A tryptophan in a loop is the most distinctive feature of this site: a broad aromatic surface, with a patch of acidic side chains on nearby helices. It belongs to the LprI-like N-terminal domain of a lysozyme inhibitor protein from Roseobacteraceae, and the binder is an 86-residue minibinder. Structures and outcomes alike are computed, not measured: the effect of each sequence change is inferred from how well a structure prediction model rates the interface.

Target sequence: MRIALLAVMLAGPVAAQERVFDASVAEACLESVGVSGAFEDCVGQAAERCMDETDGGQTTAGMSQCLQAEAQWWDTVLNATYGELLAFSKEADAANGVEVPSQETALRDMQRAWIGYRDAKCGFERSQWGRGSGAGPAVAACLMEETAQQARVLKSALPE
Starting design: MTLQEVLDEFLEEMYGYIEKVAEVSEELAEELEELVEKHKALMEGIIEELEEAPDQGIAIRYVHFRNWLMYKEVMRKINEWRRANQ

The predicted pose of the binder on its target:
Amino acid sequence: MRIALLAVMLAGPVAAQERVFDASVAEACLESVGVSGAFEDCVGQAAERCMDETDGGQTTAGMSQCLQAEAQWWDTVLNATYGELLAFSKEADAANGVEVPSQETALRDMQRAWIGYRDAKCGFERSQWGRGSGAGPAVAACLMEETAQQARVLKSALPE
Amino acid sequence: MTLQEVLDEFLEEMYGYIEKVAEVSEELAEELEELVEKHKALMEGIIEELEEAPDQGIAIRYVHFRNWLMYKEVMRKINEWRRANQ
Repeated sequence: MRIALLAVMLAGPVAAQERVFDASVAEACLESVGVSGAFEDCVGQAAERCMDETDGGQTTAGMSQCLQAEAQWWDTVLNATYGELLAFSKEADAANGVEVPSQETALRDMQRAWIGYRDAKCGFERSQWGRGSGAGPAVAACLMEETAQQARVLKSALPE
Repeated sequence: MTLQEVLDEFLEEMYGYIEKVAEVSEELAEELEELVEKHKALMEGIIEELEEAPDQGIAIRYVHFRNWLMYKEVMRKINEWRRANQ
């Protein structure tokens, strides 16, 4: 007598393939090299691993997802660094008196201008693709590179 | 330039770097060669599909974009080796 316990596994709807992004790859690189000349070697490393390890990671959709994930991680780094630098700038302003140009104002102005520049640069890069599917990965790569470089600028400005 | 010619020119440049690397590290040169050969195989498949694309300018741009990603990986590995062996 065979009792087939066919568990009817109603597999729920197959979710879209999950991106395999490991931020610790980028974190370890950044911890190792800091803002030195080697900093640029860290940019793209986690996305590259993500594209290699994710099912479909070498398709345009997969590449875009992996590059966007690293861009988002660099955005996190940038925002944390901006907060630290802003606090330092406010303290410096309090110590320096009103005739010295405000560091807080200059920092806020720089970041506002940088956001405009990033969006314009990556928008121009986007425009060069017409209707081509490579536009997604290319824009994500542009955002990743620009955000990482600005994070380096802010990190370099923190007191050592 | 055809899509294949864009790829072949890039591969020639990468093999040039690998040859120089082999003078100082056979192990790294073998690693880079494996990466570049994977890139070649992948791109030849992609190019076969793109040869019939209506906008060949966009197809060429895509081949350049993929080459740029591989270039970053190659240079990253070379620079990591330099730092570990200074």

The tryptophan is W129. In the starting design, the binder meets the target through its third helix. Toward one end, I58, R61, Y62 and F65 lie against W129, and F65 also reaches P137, A138 and A141. In the middle, the R66 side chain hydrogen-bonds to Q58 of the target, and K72 pairs with E145. Toward the other end, R76, N79 and R83 meet the acidic residues D41 and E48, while E73 sits close to E48 and D52, like charge facing like. Each design below starts from the best design so far, and its substitutions are kept only if they are predicted to strengthen binding.

The first design combines Y to E at position 62, L to M at position 69 and R to K at position 76. It is predicted to weaken binding greatly, and the best design so far remains the starting one. Y62 packs on the target's T60, M63, W129 and G134, whereas the new design has no reliably placed interface to compare. A charged, non-aromatic side chain probably suits W129 and M63 poorly, though the three substitutions cannot be separated.

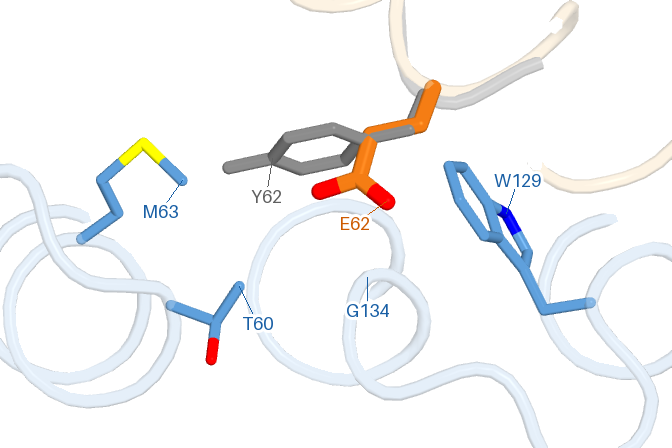
Y62E, with the new side chain in orange laid over the old one in gray, near target residues T60, M63, W129 and G134 in blue. Only one of the repeated predictions is pictured each time, with dashes for its possible hydrogen bonds; a bond that most other predictions lack is treated as absent in the text.

The next design carries M to Q at position 1, Y to R at position 17 and E to R at position 73. It is predicted to strengthen binding by a large margin and becomes the best design so far. Positions 1 and 17 have no steady contact with the target before or after. At position 73, a glutamate facing E48 and D52 gives way to an arginine that forms salt bridges with both and still packs on E48. Replacing repulsion with attraction is the likely reason, although the other two changes are not tested apart.

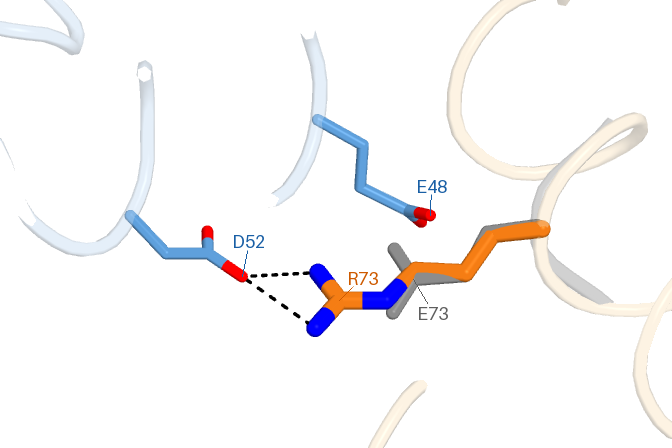
E73R, beside target residues E48 and D52.

With R to S at position 66 and R to K at position 73, binding is predicted to weaken greatly, so neither substitution is kept. R66 hydrogen-bonds to the side chain and backbone of the target's Q58 and packs on M63; R73 holds E48 and D52. The altered interface is not predicted with confidence. Serine is probably too short to replace R66, while lysine at least keeps the positive charge at position 73.

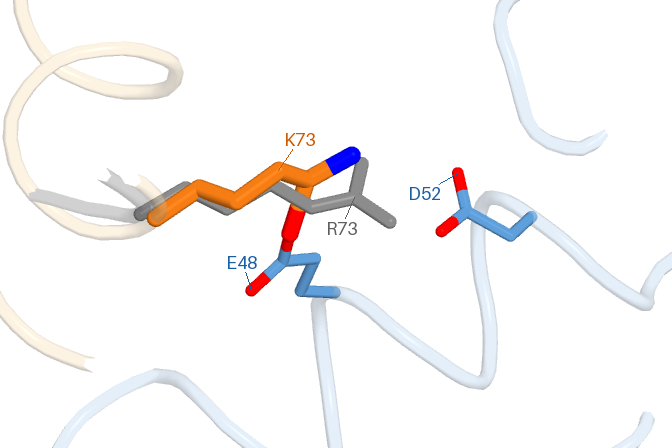
R73K, beside target residues E48 and D52.

I to L at position 58, R to M at position 66 and M to F at position 70 come next, and together they are predicted to weaken binding severely; the best design so far stands. L58 still packs on W129, and position 70 touches nothing steadily in either version. M66 keeps its packing on M63 but loses both hydrogen bonds to Q58. That lost polar contact is the clearest change, and so a plausible cause.

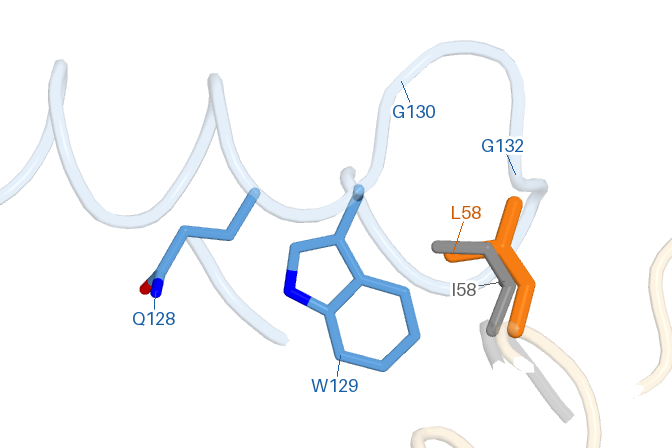
I58L, near target residues Q128, W129, G130 and G132.

Another design brings I to N at position 58, Y to F at position 62 and R to N at position 73. It too is predicted to weaken binding greatly and is set aside. N58 swaps packing on W129 for a hydrogen bond to that residue's backbone. F62 keeps T60, W129 and G134 but loses M63, which F65 now touches. N73 still hydrogen-bonds to E48 but has no salt bridge to E48 or D52. Less greasy contact and less positive charge may both contribute.

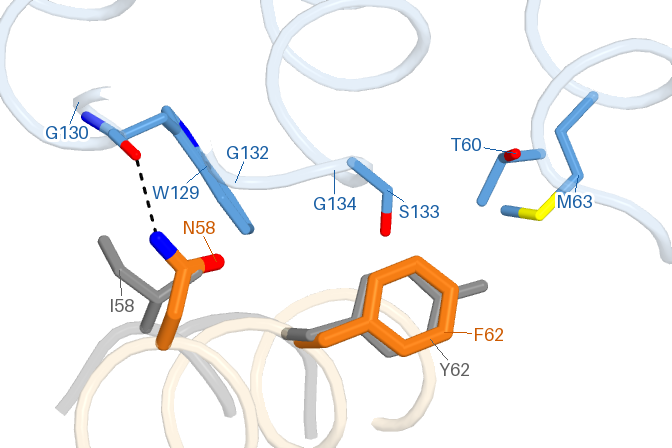
Y62F and I58N, near target residues T60, M63, W129, G130, G132, S133 and G134.

I to M at position 58, F to H at position 65 and R to Q at position 73 form the following design, which is predicted to weaken binding by a large margin. It is not carried forward. F65 normally fills the space among W129, P137, A138 and A141, and R73 pairs with E48 and D52; the new arrangement is too uncertain to read. The more polar histidine is probably a poor match for those alanines and the proline, but the loss of charge at 73 confounds the comparison.

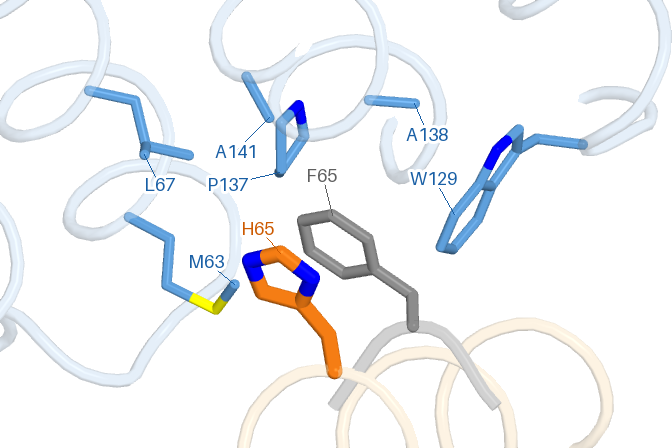
F65H, near target residues M63, L67, W129, P137, A138 and A141.

H to N at position 64 and Y to K at position 71 are predicted to strengthen binding, a plain gain rather than a large one, and the pair joins the best design so far. Both residues lie on the third helix, yet neither has a steady target contact before or after. The contacts therefore do not explain the gain. Any benefit might come from the binder itself or its solubility, since lysine is more polar than tyrosine.

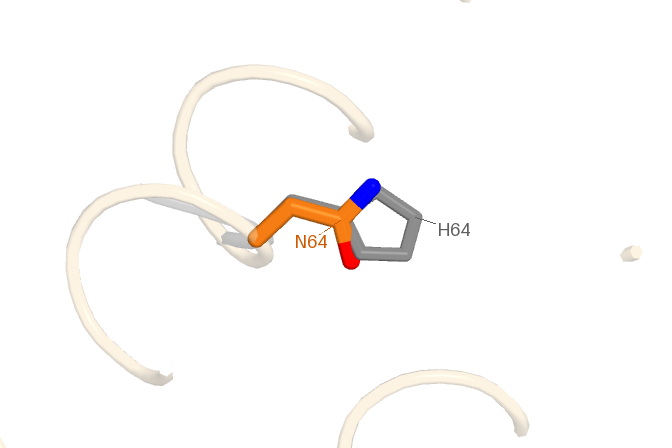
H64N, with no target residue close enough to be drawn.

The next design again has I to L at position 58 and R to M at position 66, now with R to K at position 73. Binding is predicted to weaken greatly, and the best design so far does not change. L58 still packs on W129, and K73 retains its packing on E48 and its salt bridges to E48 and D52. Only position 66 loses listed contacts, its hydrogen bonds to Q58, which again makes the nonpolar methionine the likelier problem.

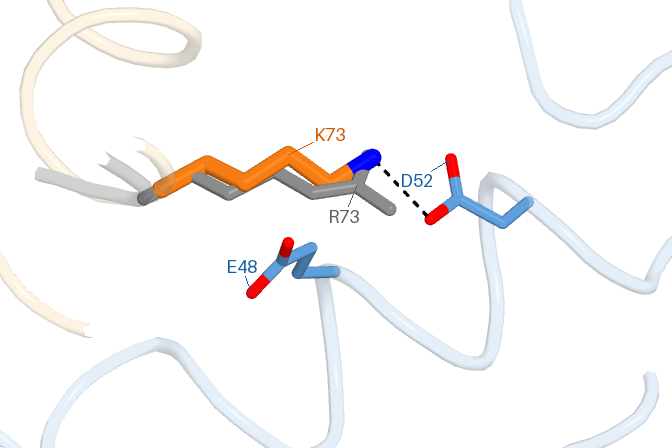
R73K, beside target residues E48 and D52.

I to V at position 58 with N to Y at position 79 is predicted to weaken binding, though less severely than many of the designs above; the pair is dropped. V58 still packs on W129, with a smaller side chain. Y79 still packs on the target's D41 but gives up the hydrogen bond that N79 makes there. Either the lost bond or the reduced bulk at 58 could be responsible.

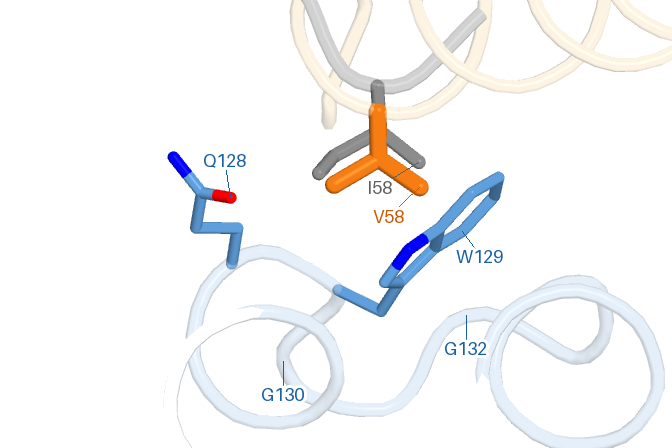
I58V, near target residues Q128, W129, G130 and G132.

R to K at position 66 and L to Y at position 69 are together predicted to weaken binding greatly, leaving the best design so far in place. K66 still packs on M63 but loses both hydrogen bonds to Q58, so positive charge alone does not appear to replace arginine. Y69, where leucine only grazes M63, now packs on M51 and L67. This added contact does not rescue the design, and the bulkier side chain may itself disturb the fit.

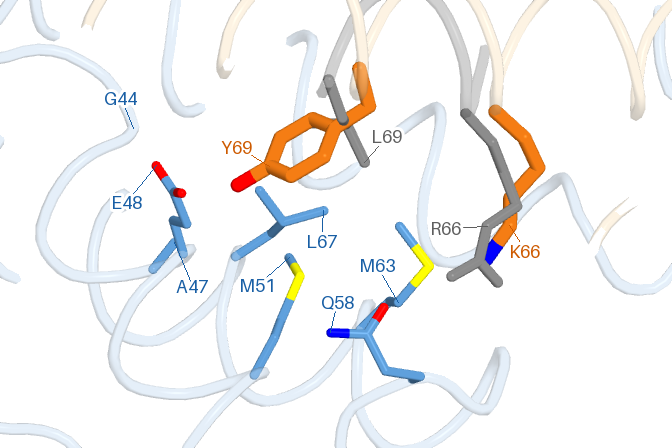
L69Y and R66K, near target residues G44, A47, E48, M51, Q58, M63 and L67.

I to L at position 58 and W to R at position 68 are predicted to leave binding about unchanged, and the best design so far is kept as it is. L58 holds its packing on W129. At position 68, tryptophan's packing on A141 and E145 becomes a salt bridge between R68 and E145, while K72 shifts its own salt bridge from E145 to E40. One charge pairing seems to make up for another loss.

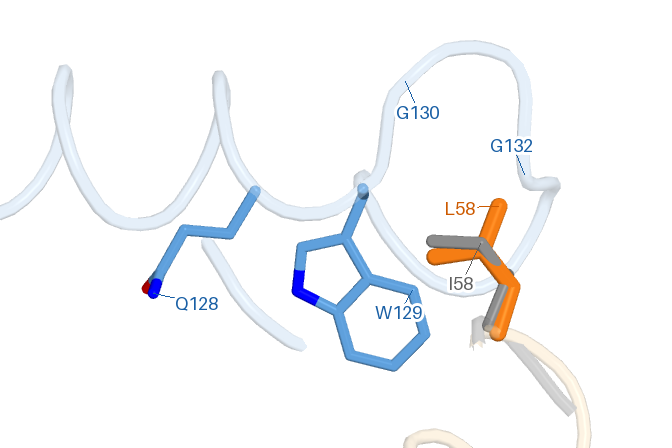
I58L, near target residues Q128, W129, G130 and G132.

The next pair, I to R at position 58 and E to L at position 80, is predicted to weaken binding greatly and is not retained. R58 still packs on W129 and adds hydrogen bonds to its backbone and to S133. Meanwhile L80 loses the hydrogen bond to Q45, and Y62 no longer packs on T60. The extra bonds evidently do not offset the rest; a large charged residue may be costly beside W129, but the contacts do not settle it.

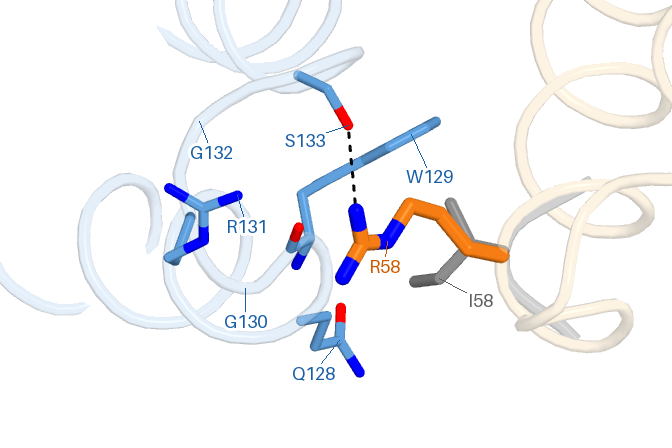
I58R, near target residues Q128, W129, G130, R131, G132 and S133.

R to H at position 73 and N to H at position 79 are predicted to make little difference to binding, so the best design so far stays. H73 packs on E48 and hydrogen-bonds to it, without the salt bridges to E48 and D52. H79 keeps both the packing and the hydrogen bond to D41. E80 also loses its bond to Q45. Histidine can remain polar and sometimes positive, which may be enough near these acids.

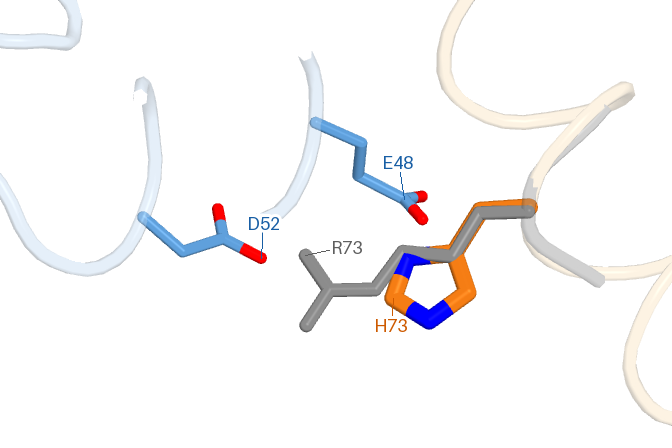
R73H, beside target residues E48 and D52.

F to Y at position 65 and R to F at position 76 are predicted to weaken binding by a large margin, and neither is carried on. F65 packs on W129, P137, A138 and A141; R76 pairs with E48, hydrogen-bonds to the backbone of D41 and packs on Q45. No dependable interface remains to compare. Removing a positive charge from an acidic patch is a likely cost, and tyrosine's hydroxyl may add another.

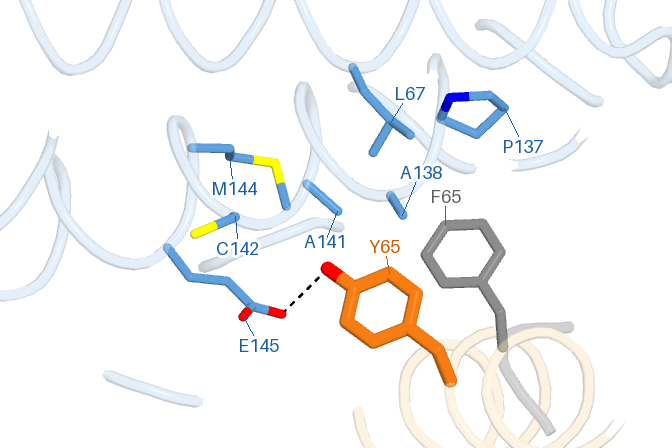
F65Y, near target residues L67, P137, A138, A141, C142, M144 and E145.

L to Y at position 42, on the second helix, and K to V at position 72 are predicted to weaken binding, a plain loss, and the best design so far is unchanged. Position 42 has only a marginal contact with Q58, which disappears. V72 packs on G44, Q45 and E48 but loses the salt bridge to E145 and the hydrogen bond to the backbone of V43. A nonpolar side chain probably cannot repay the lost charge pairing.

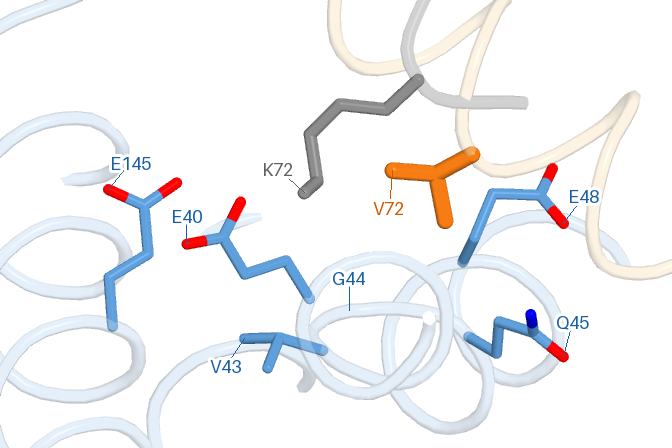
K72V, near target residues E40, V43, G44, Q45, E48 and E145.

K to L at position 72 joins N to D at position 79 in a design predicted to weaken binding greatly, and it goes no further. L72 packs on G44 and E48 without the salt bridge to E145. D79 leaves D41 and hydrogen-bonds to Q45 instead, while F65 loses W129 and R83 loses A38. An aspartate near D41 adds repulsion, a reasonable but unisolated explanation.

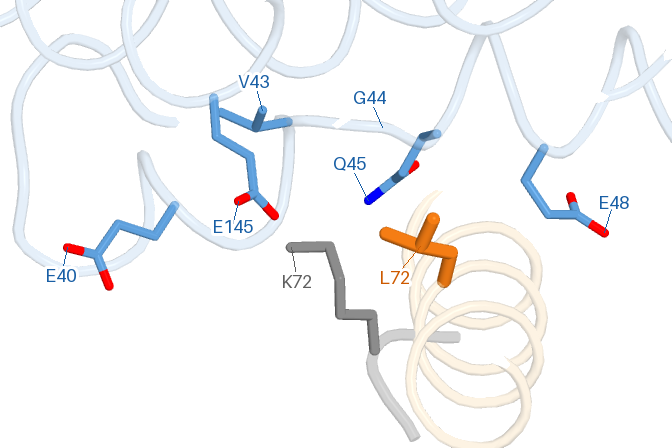
K72L, near target residues E40, V43, G44, Q45, E48 and E145.

R to Q at position 61 and Y to F at position 62 are predicted to weaken binding greatly, and the best design so far holds. R61 packs on Q128 and W129, and Y62 spans T60, M63, W129 and G134. The new pose is too uncertain to show what replaces these contacts. Glutamine offers a shorter, uncharged side chain and phenylalanine lacks the hydroxyl; which matters more is unresolved.

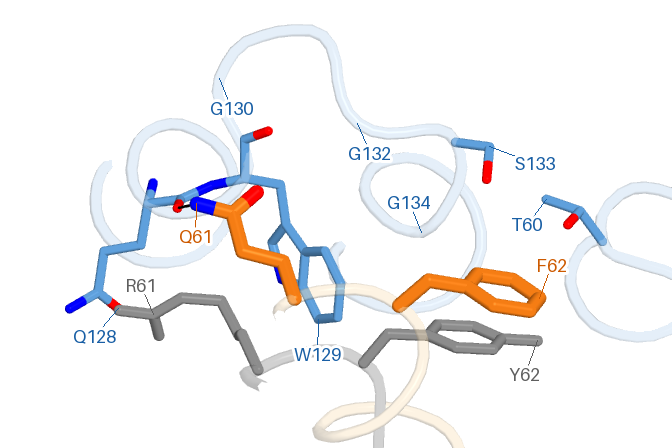
Y62F and R61Q, near target residues T60, Q128, W129, G130, G132, S133 and G134.

T to N at position 2, G to D at position 16 and H to F at position 39 are predicted to leave binding about the same, and they are not adopted. None of the three residues has a steady contact with the target before or after, which fits the small effect.

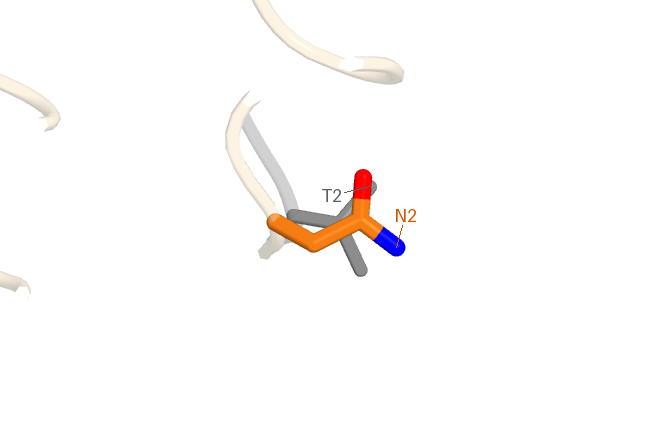
T2N, with no target residue close enough to be drawn.

The best design overall is therefore the starting sequence with M1Q, Y17R, E73R, H64N and Y71K, and its predicted binding is far stronger than the start's.

Final design: QTLQEVLDEFLEEMYGRIEKVAEVSEELAEELEELVEKHKALMEGIIEELEEAPDQGIAIRYVNFRNWLMKKRVMRKINEWRRANQ

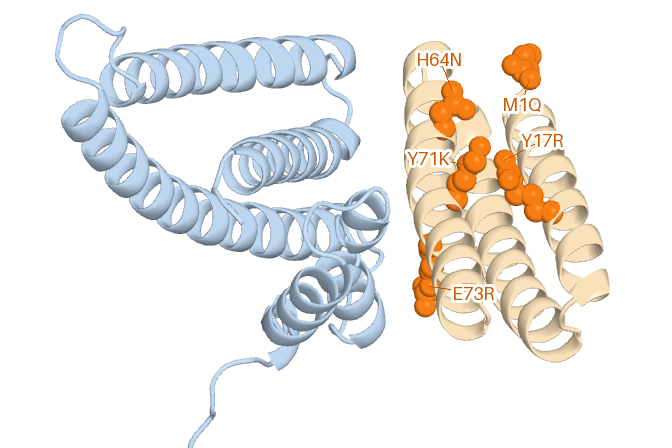
The whole final complex, with the target in pale blue, the binder in pale orange and the side chains that differ from the start as orange spheres.

The predictions favor a binder whose third helix matches two surfaces. Around W129, they favor a nonpolar residue at 58, where leucine is tolerated in one design, and the original tyrosine at 62 and phenylalanine at 65. Every design altering 62 or 65 is predicted to be far weaker, though always with other changes present. Arginine at 66 looks important for Q58: serine, methionine and lysine all appear only in much weaker designs. Along the acidic patch of E40, D41, E48, D52 and E145, positive side chains are favored at 72, 73 and 76, with arginine at 73 the strongest choice seen and histidine apparently tolerated. Position 79 seems to want a polar, uncharged or weakly basic residue that can hydrogen-bond to D41. What to avoid is negative charge facing these acids, nonpolar replacements for the lysine at 72, and polar or charged replacements in the packing around W129. Position 68 appears more flexible, and R83 is untested. Since most substitutions are tried in combination, these remain predicted preferences rather than isolated effects.